# Designing a nanobody against Ycf54

The target is Ycf54, a bacterial protein, and the sequence used here may be a single domain of it. The site spans helices, strands and loops, mixing charged side chains with hydrophobic ones.

Target sequence: MATYYYALASQKFLLEEEPFEEVLKERRRDYAEKNKEIDFWQVIQPAFLNAPALAEAKAKAPEKNVAIISTNKSFIVWVKLRLEYVLTGEFEAPSSAIPDPLASLG

Starting nanobody, 118 residues: QGQLVESGGGLVQPGGSLRLSCADAGDTFSSHSMAWYRQAPGKERELVARITSAGFTRYADFVKGRFTISRDNAKSTLYLQMNSLKPEDTAMYYCARMLGFFGDDKYWGQGTRVTVSA

Modelled complex:
């Protein structure tokens, strides 16, 4: 069990208006050069929003959503500061409600 | 919801400079991301630059260091300093206040025209 931090956004904002994919690409390259294990992910339509504990986040979420998820809290804090129009939070996984923290519904 | 009023557009030669301003008549300027968009004839409106309430900036690739977005929260005014202007920068430039929890709404100004021609 670990704590996962997330930044939830609309797909339009994160994938079309912000070229955030390039930021993640650069970060993955830096991790590879330093032999670090990836601890951040982009998940389209994240399944964790269906957990009862995330009901408030789900109610606010746009229909076409995407999350940046990480075990590194500081990275998610930085994502919020850079993008602003994301909803941040955390969850514990694996659990019965969230068996896979990275599961995608789409 | 205060009106947004752009100014500072005009005709300039290639290589010239302009400073665009956008005055926000509302009282919530400091709590919103603000952006500049542009629309050339026959093209879709595209992001030029965005600045968050905390001051993080982001620029479209075509800017290539030529433009600087800034904000003055005390004056509720957004700026775009445009240097090294090129003919392809010719467009209507719009100020936008980003709205909605996920930035899915925008309140638009009327625009100011920038023409760059020899």
């Amino acid at each position: 069990m670990a704590t996962y931090y997330y930044a939830l956004a609309s797909q339009k904002f994160l994938l079309e208006e912000e070229p955030f994919e390039e930021v993640l690409k650069e970060r993955r390259r830096d991790y590879a050069e330093k032999n670090k294990e990836i601890d951040f992910w982009q998940v389209i339509q994240p399944a964790f929003l269906n957990a009862p504990a995330l009901a408030e986040a789900k109610a606010k979420a746009p229909e076409k959503n995407v999350a940046i998820i990480s075990t590194n809290k500081s990275f998610i804090v930085w994502v919020k500061l850079r993008l602003e129009y994301v909803l941040t939070g955390e969850f514990e996984a694996p659990s019965s409600a969230i068996p896979d923290p990275l599961a995608s519904l789409g | 919801q205060g009106q947004l009023v752009e100014s500072g557009g005009g005709l300039v030669q290639p290589g010239g400079s302009l400073r665009l301003s956008c005055a926000d008549a509302g009282d919530t300027f400091s709590s919103h991301s603000m952006a500049w968009y542009r629309q050339a004839p026959g093209k879709e409106r595209e992001l030029v630059a965005r600045i968050t309430s905390a001051g993080f900036t982001r620029y479209a690739d075509f800017v290539k260091g030529r433009f600087t977005i800034s904000r003055d929260n005390a004056k509720s005014t957004l700026y775009l300093q445009m240097n090294s202007l090129k003919p392809e920068d010719t467009a209507m430039y719009y100020c936008a206040r980003m709205l909605g929890f996920f930035g899915d709404d925008k309140y638009w100004g009327q625009g100011t025209r920038v023409t760059v021609s020899a």

Numbering runs sequentially along each chain, without an antibody scheme. A name like E84 always means a target residue, while binder residues go by position. Each step modifies the parent, the best design so far. Nothing here is measured: structures and outcomes are both computed predictions.

1. The substitutions are M to D at position 98, F to L at 101 and G to N at 103, all in CDR3. The methionine touches F13 and Y85, the phenylalanine meets L87, and the glycine grazes Y85. The resulting binder is predicted to be far looser than the parent, with no reliable placement. Putting a charge against aromatic rings may contribute.

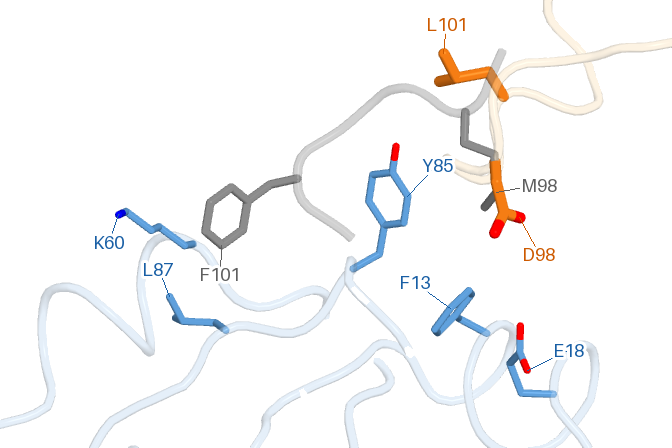
M to D at 98 and F to L at 101, overlaid on the parent's pose near F13, Y85 and L87, with old side chains gray, new ones orange and target residues blue. Only one of the repeated predictions is pictured each time, with dashes for its possible hydrogen bonds; the text goes by what most predictions agree on, which may be fewer bonds.

2. Next is T to N at position 52 in CDR2, where threonine rests against E84. With this substitution, the binder is expected to bind more tightly, and it becomes the parent. Asparagine hydrogen-bonds to the backbone of L81 and R82, which probably outweighs a salt bridge lost between position 58 and E18.

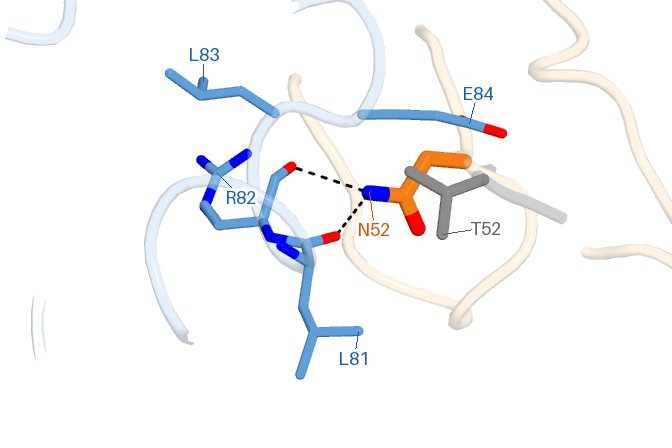
T to N at 52, beside L81 through E84.

3. This step makes R to K at position 58, which touches E18 and P19, and K to R at 106, which pairs with E17. The variant looks neither better nor worse in the prediction, so the parent stays. Both charges and their contacts survive, though position 98 loses its backbone hydrogen bond to Y85.

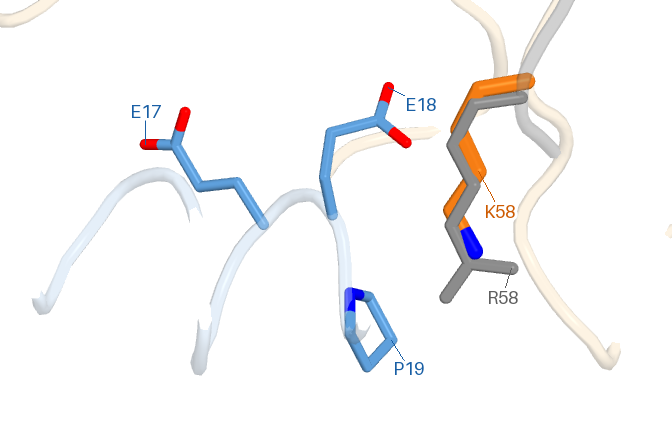
R to K at 58, near E17, E18 and P19.

4. N to D at position 52 comes with R to Y at 58 and F to R at 101. The old residues contact the L81 and R82 backbone, E18 and P19, and L87, respectively. Together the substitutions make predicted binding far worse, leaving no dependable complex. One possible cause is that aspartate cannot donate hydrogen bonds as asparagine's amide does.

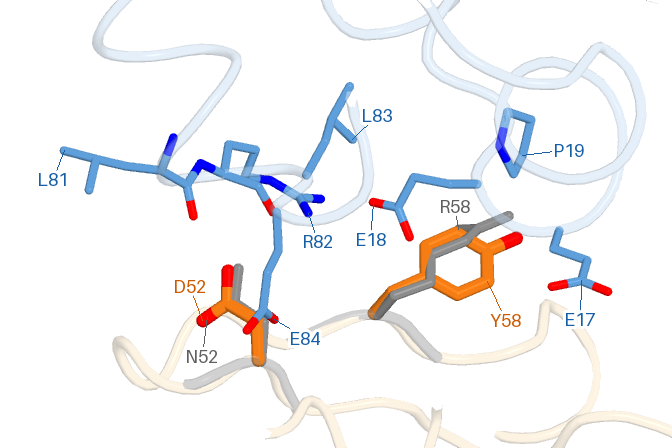
R to Y at 58 and N to D at 52, overlaid on the parent's pose near E18, P19, L81 and R82.

5. Here we have S to G at position 33 in CDR1 and M to I at 98. Serine hydrogen-bonds to E84, methionine touches F13, and both lie against Y85. The result is a tighter predicted binder, and both substitutions carry forward. Glycine keeps just a backbone bond to Y85, and isoleucine just the Y85 packing. These reduced contacts do not explain the gain.

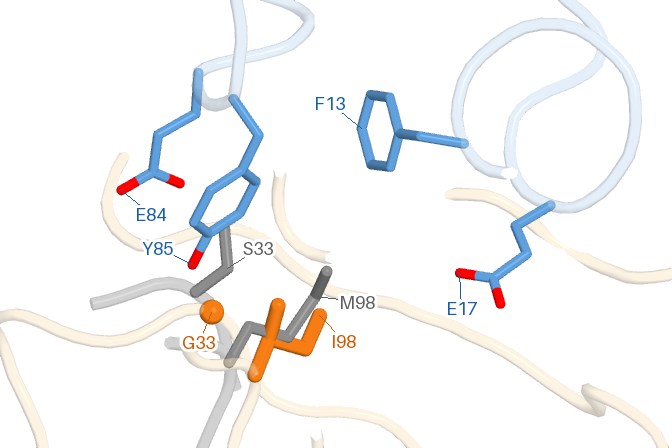
S to G at 33 and M to I at 98, with F13, E84 and Y85.

6. R to K at position 50 is paired with F to E at 101. The arginine forms salt bridges with E17 and E18, and the phenylalanine leans on L87. With this pair, the binder is expected to bind more tightly, and it becomes the parent. Lysine keeps only the E18 bridge, and glutamate hardly reaches the target. Adjustments nearby may be responsible: positions 58, 98 and 102 gain contacts, although 104 and 106 lose some.

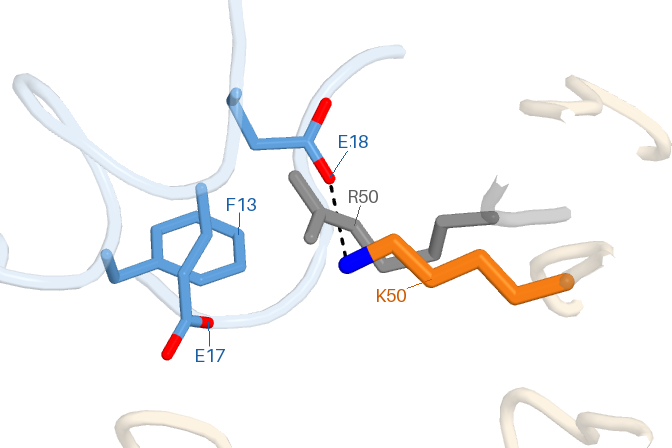
R to K at 50, near F13, E17 and E18.

7. The substitutions are G to Q at position 33, E to Y at 101 and F to Y at 102. Glycine bonds to Y85, glutamate skims the surface, and phenylalanine nestles among L8, A9, K60, A61, P62 and L87. The modelled variant looks like a far worse binder. Glutamine adds Y85 packing and position 101 stays peripheral. Tyrosine at 102 bonds to the K60 backbone but packs against only A9 and P62, so its hydroxyl may suit this largely nonpolar patch poorly.

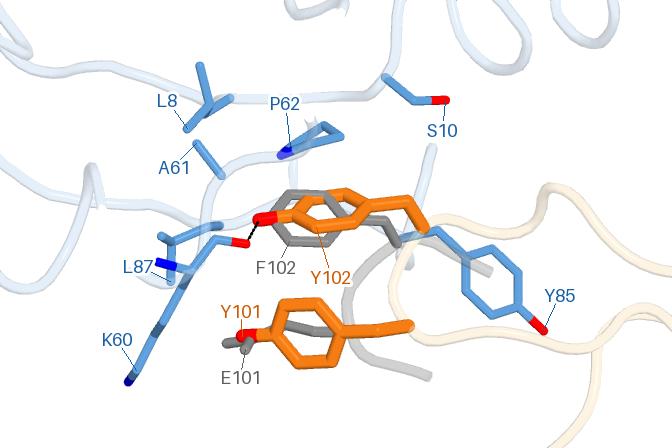
F to Y at 102 and E to Y at 101, with L8, K60, P62 and L87.

8. This step combines A to Y at position 54, L to E at 99 and E to Y at 101. Alanine grazes L81, leucine has no lasting contact, and glutamate only brushes the target. The combination improves predicted binding and is kept. Tyrosine at 54 lies against L81 and E84, tyrosine at 101 covers L87, and position 99 remains uninvolved. The added ring packing plausibly helps, as may new polar contacts from positions 58 and 104.

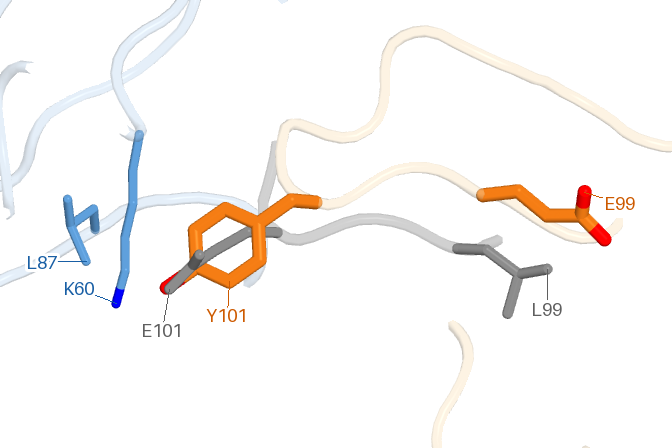
E to Y at 101 and L to E at 99, with K60 and L87.

9. S to R at position 53 joins F to M at 56 and F to H at 102. Serine hydrogen-bonds to E84, while the phenylalanines cover L81 and R82 and the patch around P62. The resulting binder is predicted to be far looser and has no trustworthy placement. Several anchors change at once, so the blame cannot be divided.

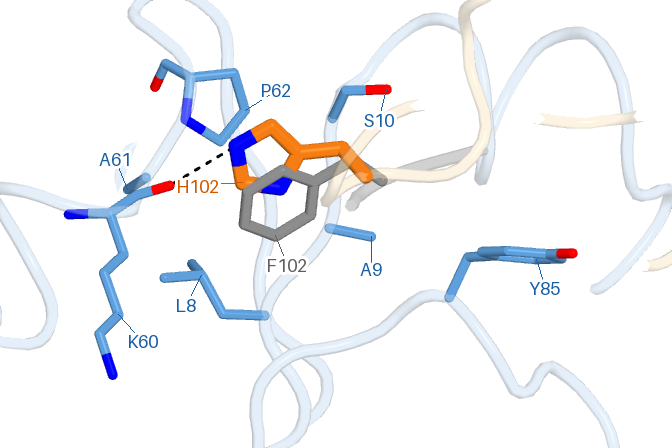
F to H at 102, among A9, K60, A61 and P62.

10. Next come F to W at position 56, which sits on L81 and R82, and G to Y at 100, which brushes Y85. With these, the binder is expected to bind far less tightly, and no convincing complex emerges. Either larger ring might crowd the interface, or CDR3 may need glycine's flexibility.

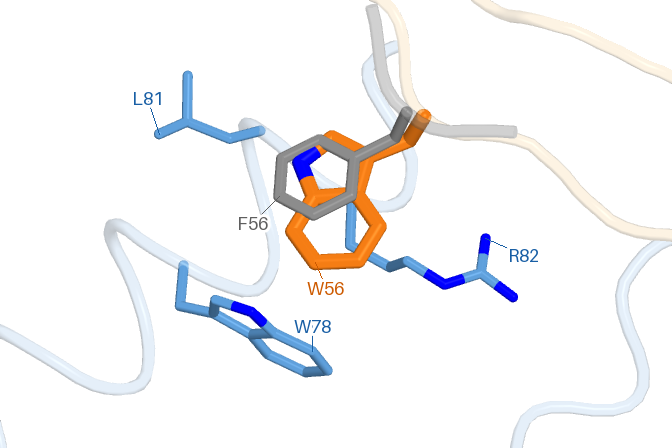
F to W at 56, beside W78, L81 and R82.

11. The substitutions are Y to Q at position 54, I to Y at 98 and F to Y at 102. The old residues touch L81 and E84, Y85, and the P62 patch, respectively. The variant looks like a worse binder in the prediction. Glutamine loses E84, yet tyrosine at 98 adds F13 and E17, and tyrosine at 102 keeps its patch. The contacts give no clear explanation.

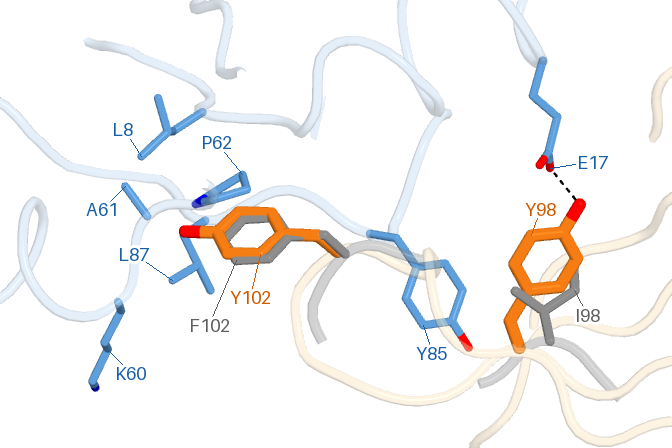
F to Y at 102 and I to Y at 98, with E17, P62 and Y85.

12. R to L at position 58 replaces an arginine that bonds to the E17 backbone, pairs with E18 and touches P19. This makes about no difference to predicted binding, and the parent stays. Leucine retains only P19. Relief from repulsion by nearby R82 may offset the lost polar contacts.

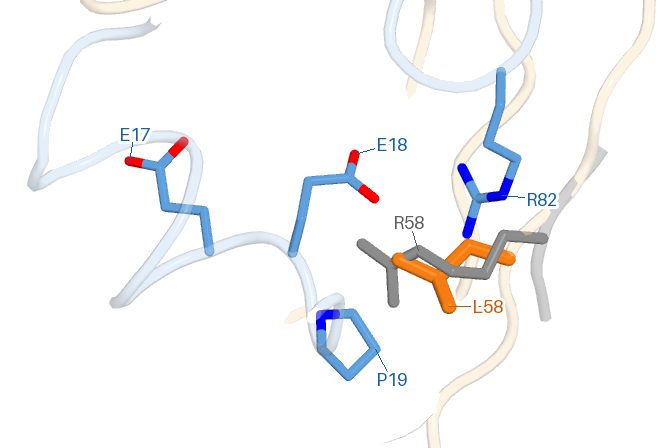
R to L at 58, near E17, E18, P19 and R82.

13. S to R at position 53 and F to L at 102 alter the serine bonded to E84 and the ring on the P62 patch. The result is a far looser predicted binder that cannot be placed with confidence. Arginine may be too bulky despite its complementary charge, or leucine may fill the patch poorly.

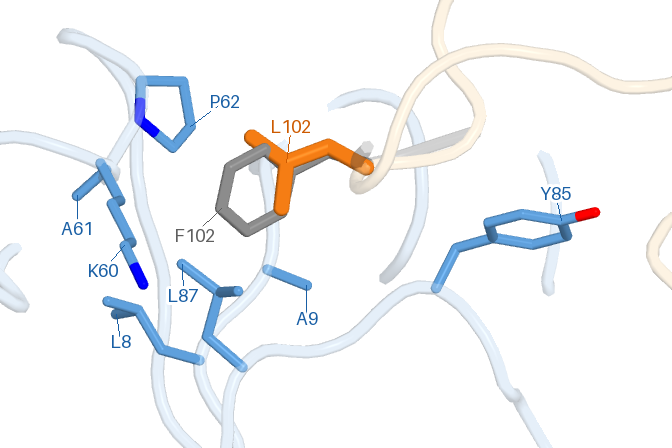
F to L at 102, among A9, K60, P62 and L87.

14. This step makes S to Y at position 53, which bonds to E84, and F to M at 56, which covers L81 and R82. With both, the binder is expected to bind far less tightly. Tyrosine touches E84 without hydrogen bonds, and methionine scarcely reaches L81. Position 52 also loses its bonds to the target backbone, suggesting that CDR2's contacts depend on one another.

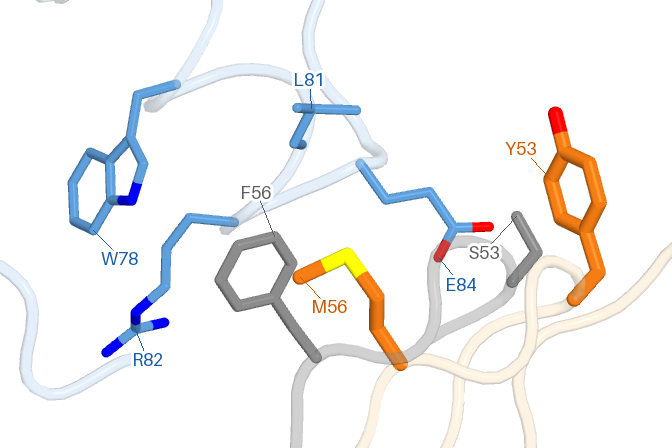
F to M at 56 and S to Y at 53, with L81, R82 and E84.

15. Y to W at position 54 comes with I to M at 98 and Y to D at 101. The old residues rest on L81 and E84, Y85, and L87, respectively. The modelled variant looks like a far worse binder. The nanobody shifts, and none of the new residues holds a stable contact. Methionine at 98 was compatible with the earlier pose, so it seems an unlikely sole cause.

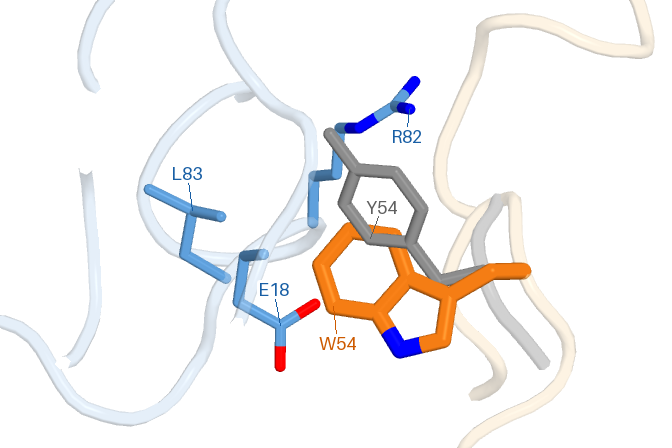
Y to W at 54, with the parent overlaid on the variant's pose and E18, R82 and L83 drawn.

16. N to K at position 52 is paired with D to I at 104. Asparagine bonds to the L81 and R82 backbone, and aspartate to S10 and K12. The pair makes predicted binding far worse. Lysine lies against L83 and E84, close to the positive R82, while isoleucine touches S10, K12 and F13. Lost hydrogen bonds and charge repulsion are likely costs.

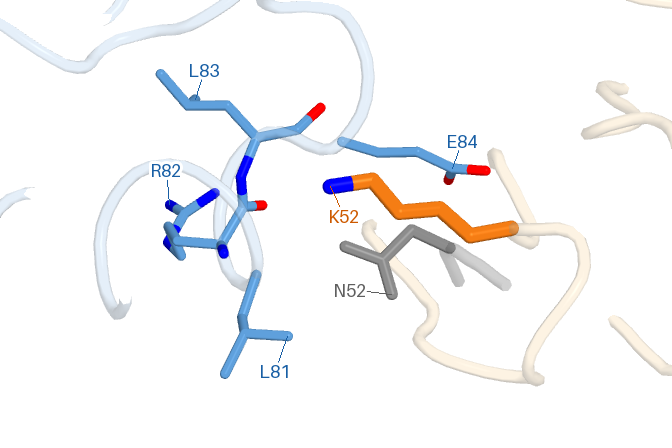
N to K at 52, beside L81 through E84.

17. The substitutions are G to M at position 33, whose backbone bonds to Y85, and Y to W at 54, which touches L81 and E84. The resulting binder is predicted to be about as tight as the parent, which stays. Those contacts persist, and methionine adds Y85 packing. Both positions apparently have room, so tryptophan alone probably does not explain step 15.

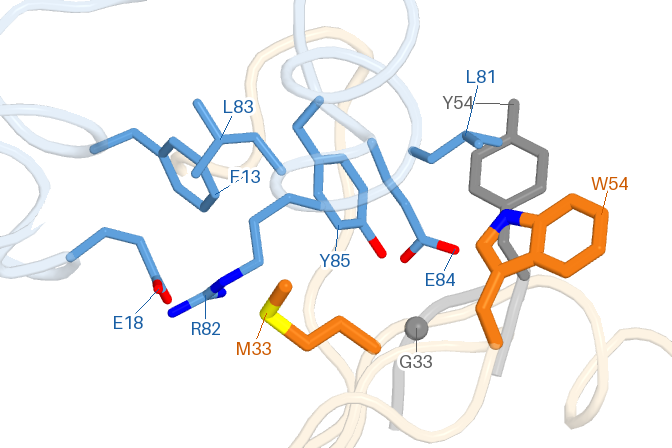
G to M at 33 and Y to W at 54, with L81, E84 and Y85.

The best design comes from step 8 and is predicted to bind far better than the start. It carries G at position 33, K at 50, N at 52, Y at 54, I at 98, E at 99 and Y at 101.

Final sequence: QGQLVESGGGLVQPGGSLRLSCADAGDTFSSHGMAWYRQAPGKERELVAKINSYGFTRYADFVKGRFTISRDNAKSTLYLQMNSLKPEDTAMYYCARIEGYFGDDKYWGQGTRVTVSA

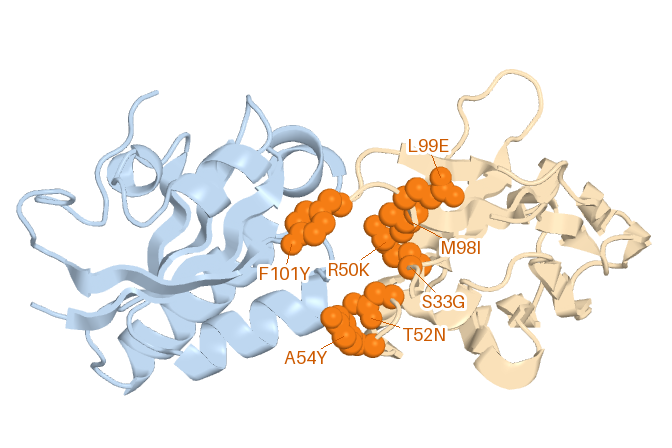
The final complex, with the target pale blue, the binder pale orange and side chains that differ from the start as orange spheres.

For this target, the predictions favor a CDR2 that fits closely along L81 through E84. Asparagine at position 52, bonding to the target backbone, is the only gain isolated by a single substitution. Around it, they favor a small hydrogen-bonding serine at 53, an aromatic ring at 54 and phenylalanine at 56. In CDR3, they favor hydrophobic packing from 98 onto Y85, phenylalanine at 102 on the P62 patch, and aspartate at 104 bonding to S10. A ring at 101 can cover L87 but is not essential. Lysines at 50 and 106 complement E18 and E17, while positions 33 and 58 tolerate quite different side chains.

The predictions argue against charges at 52, bulky residues at 53, aspartate at 98 and replacing the phenylalanine at 56 or 102. Each of these cautions comes from combined substitutions, so the individual costs remain uncertain.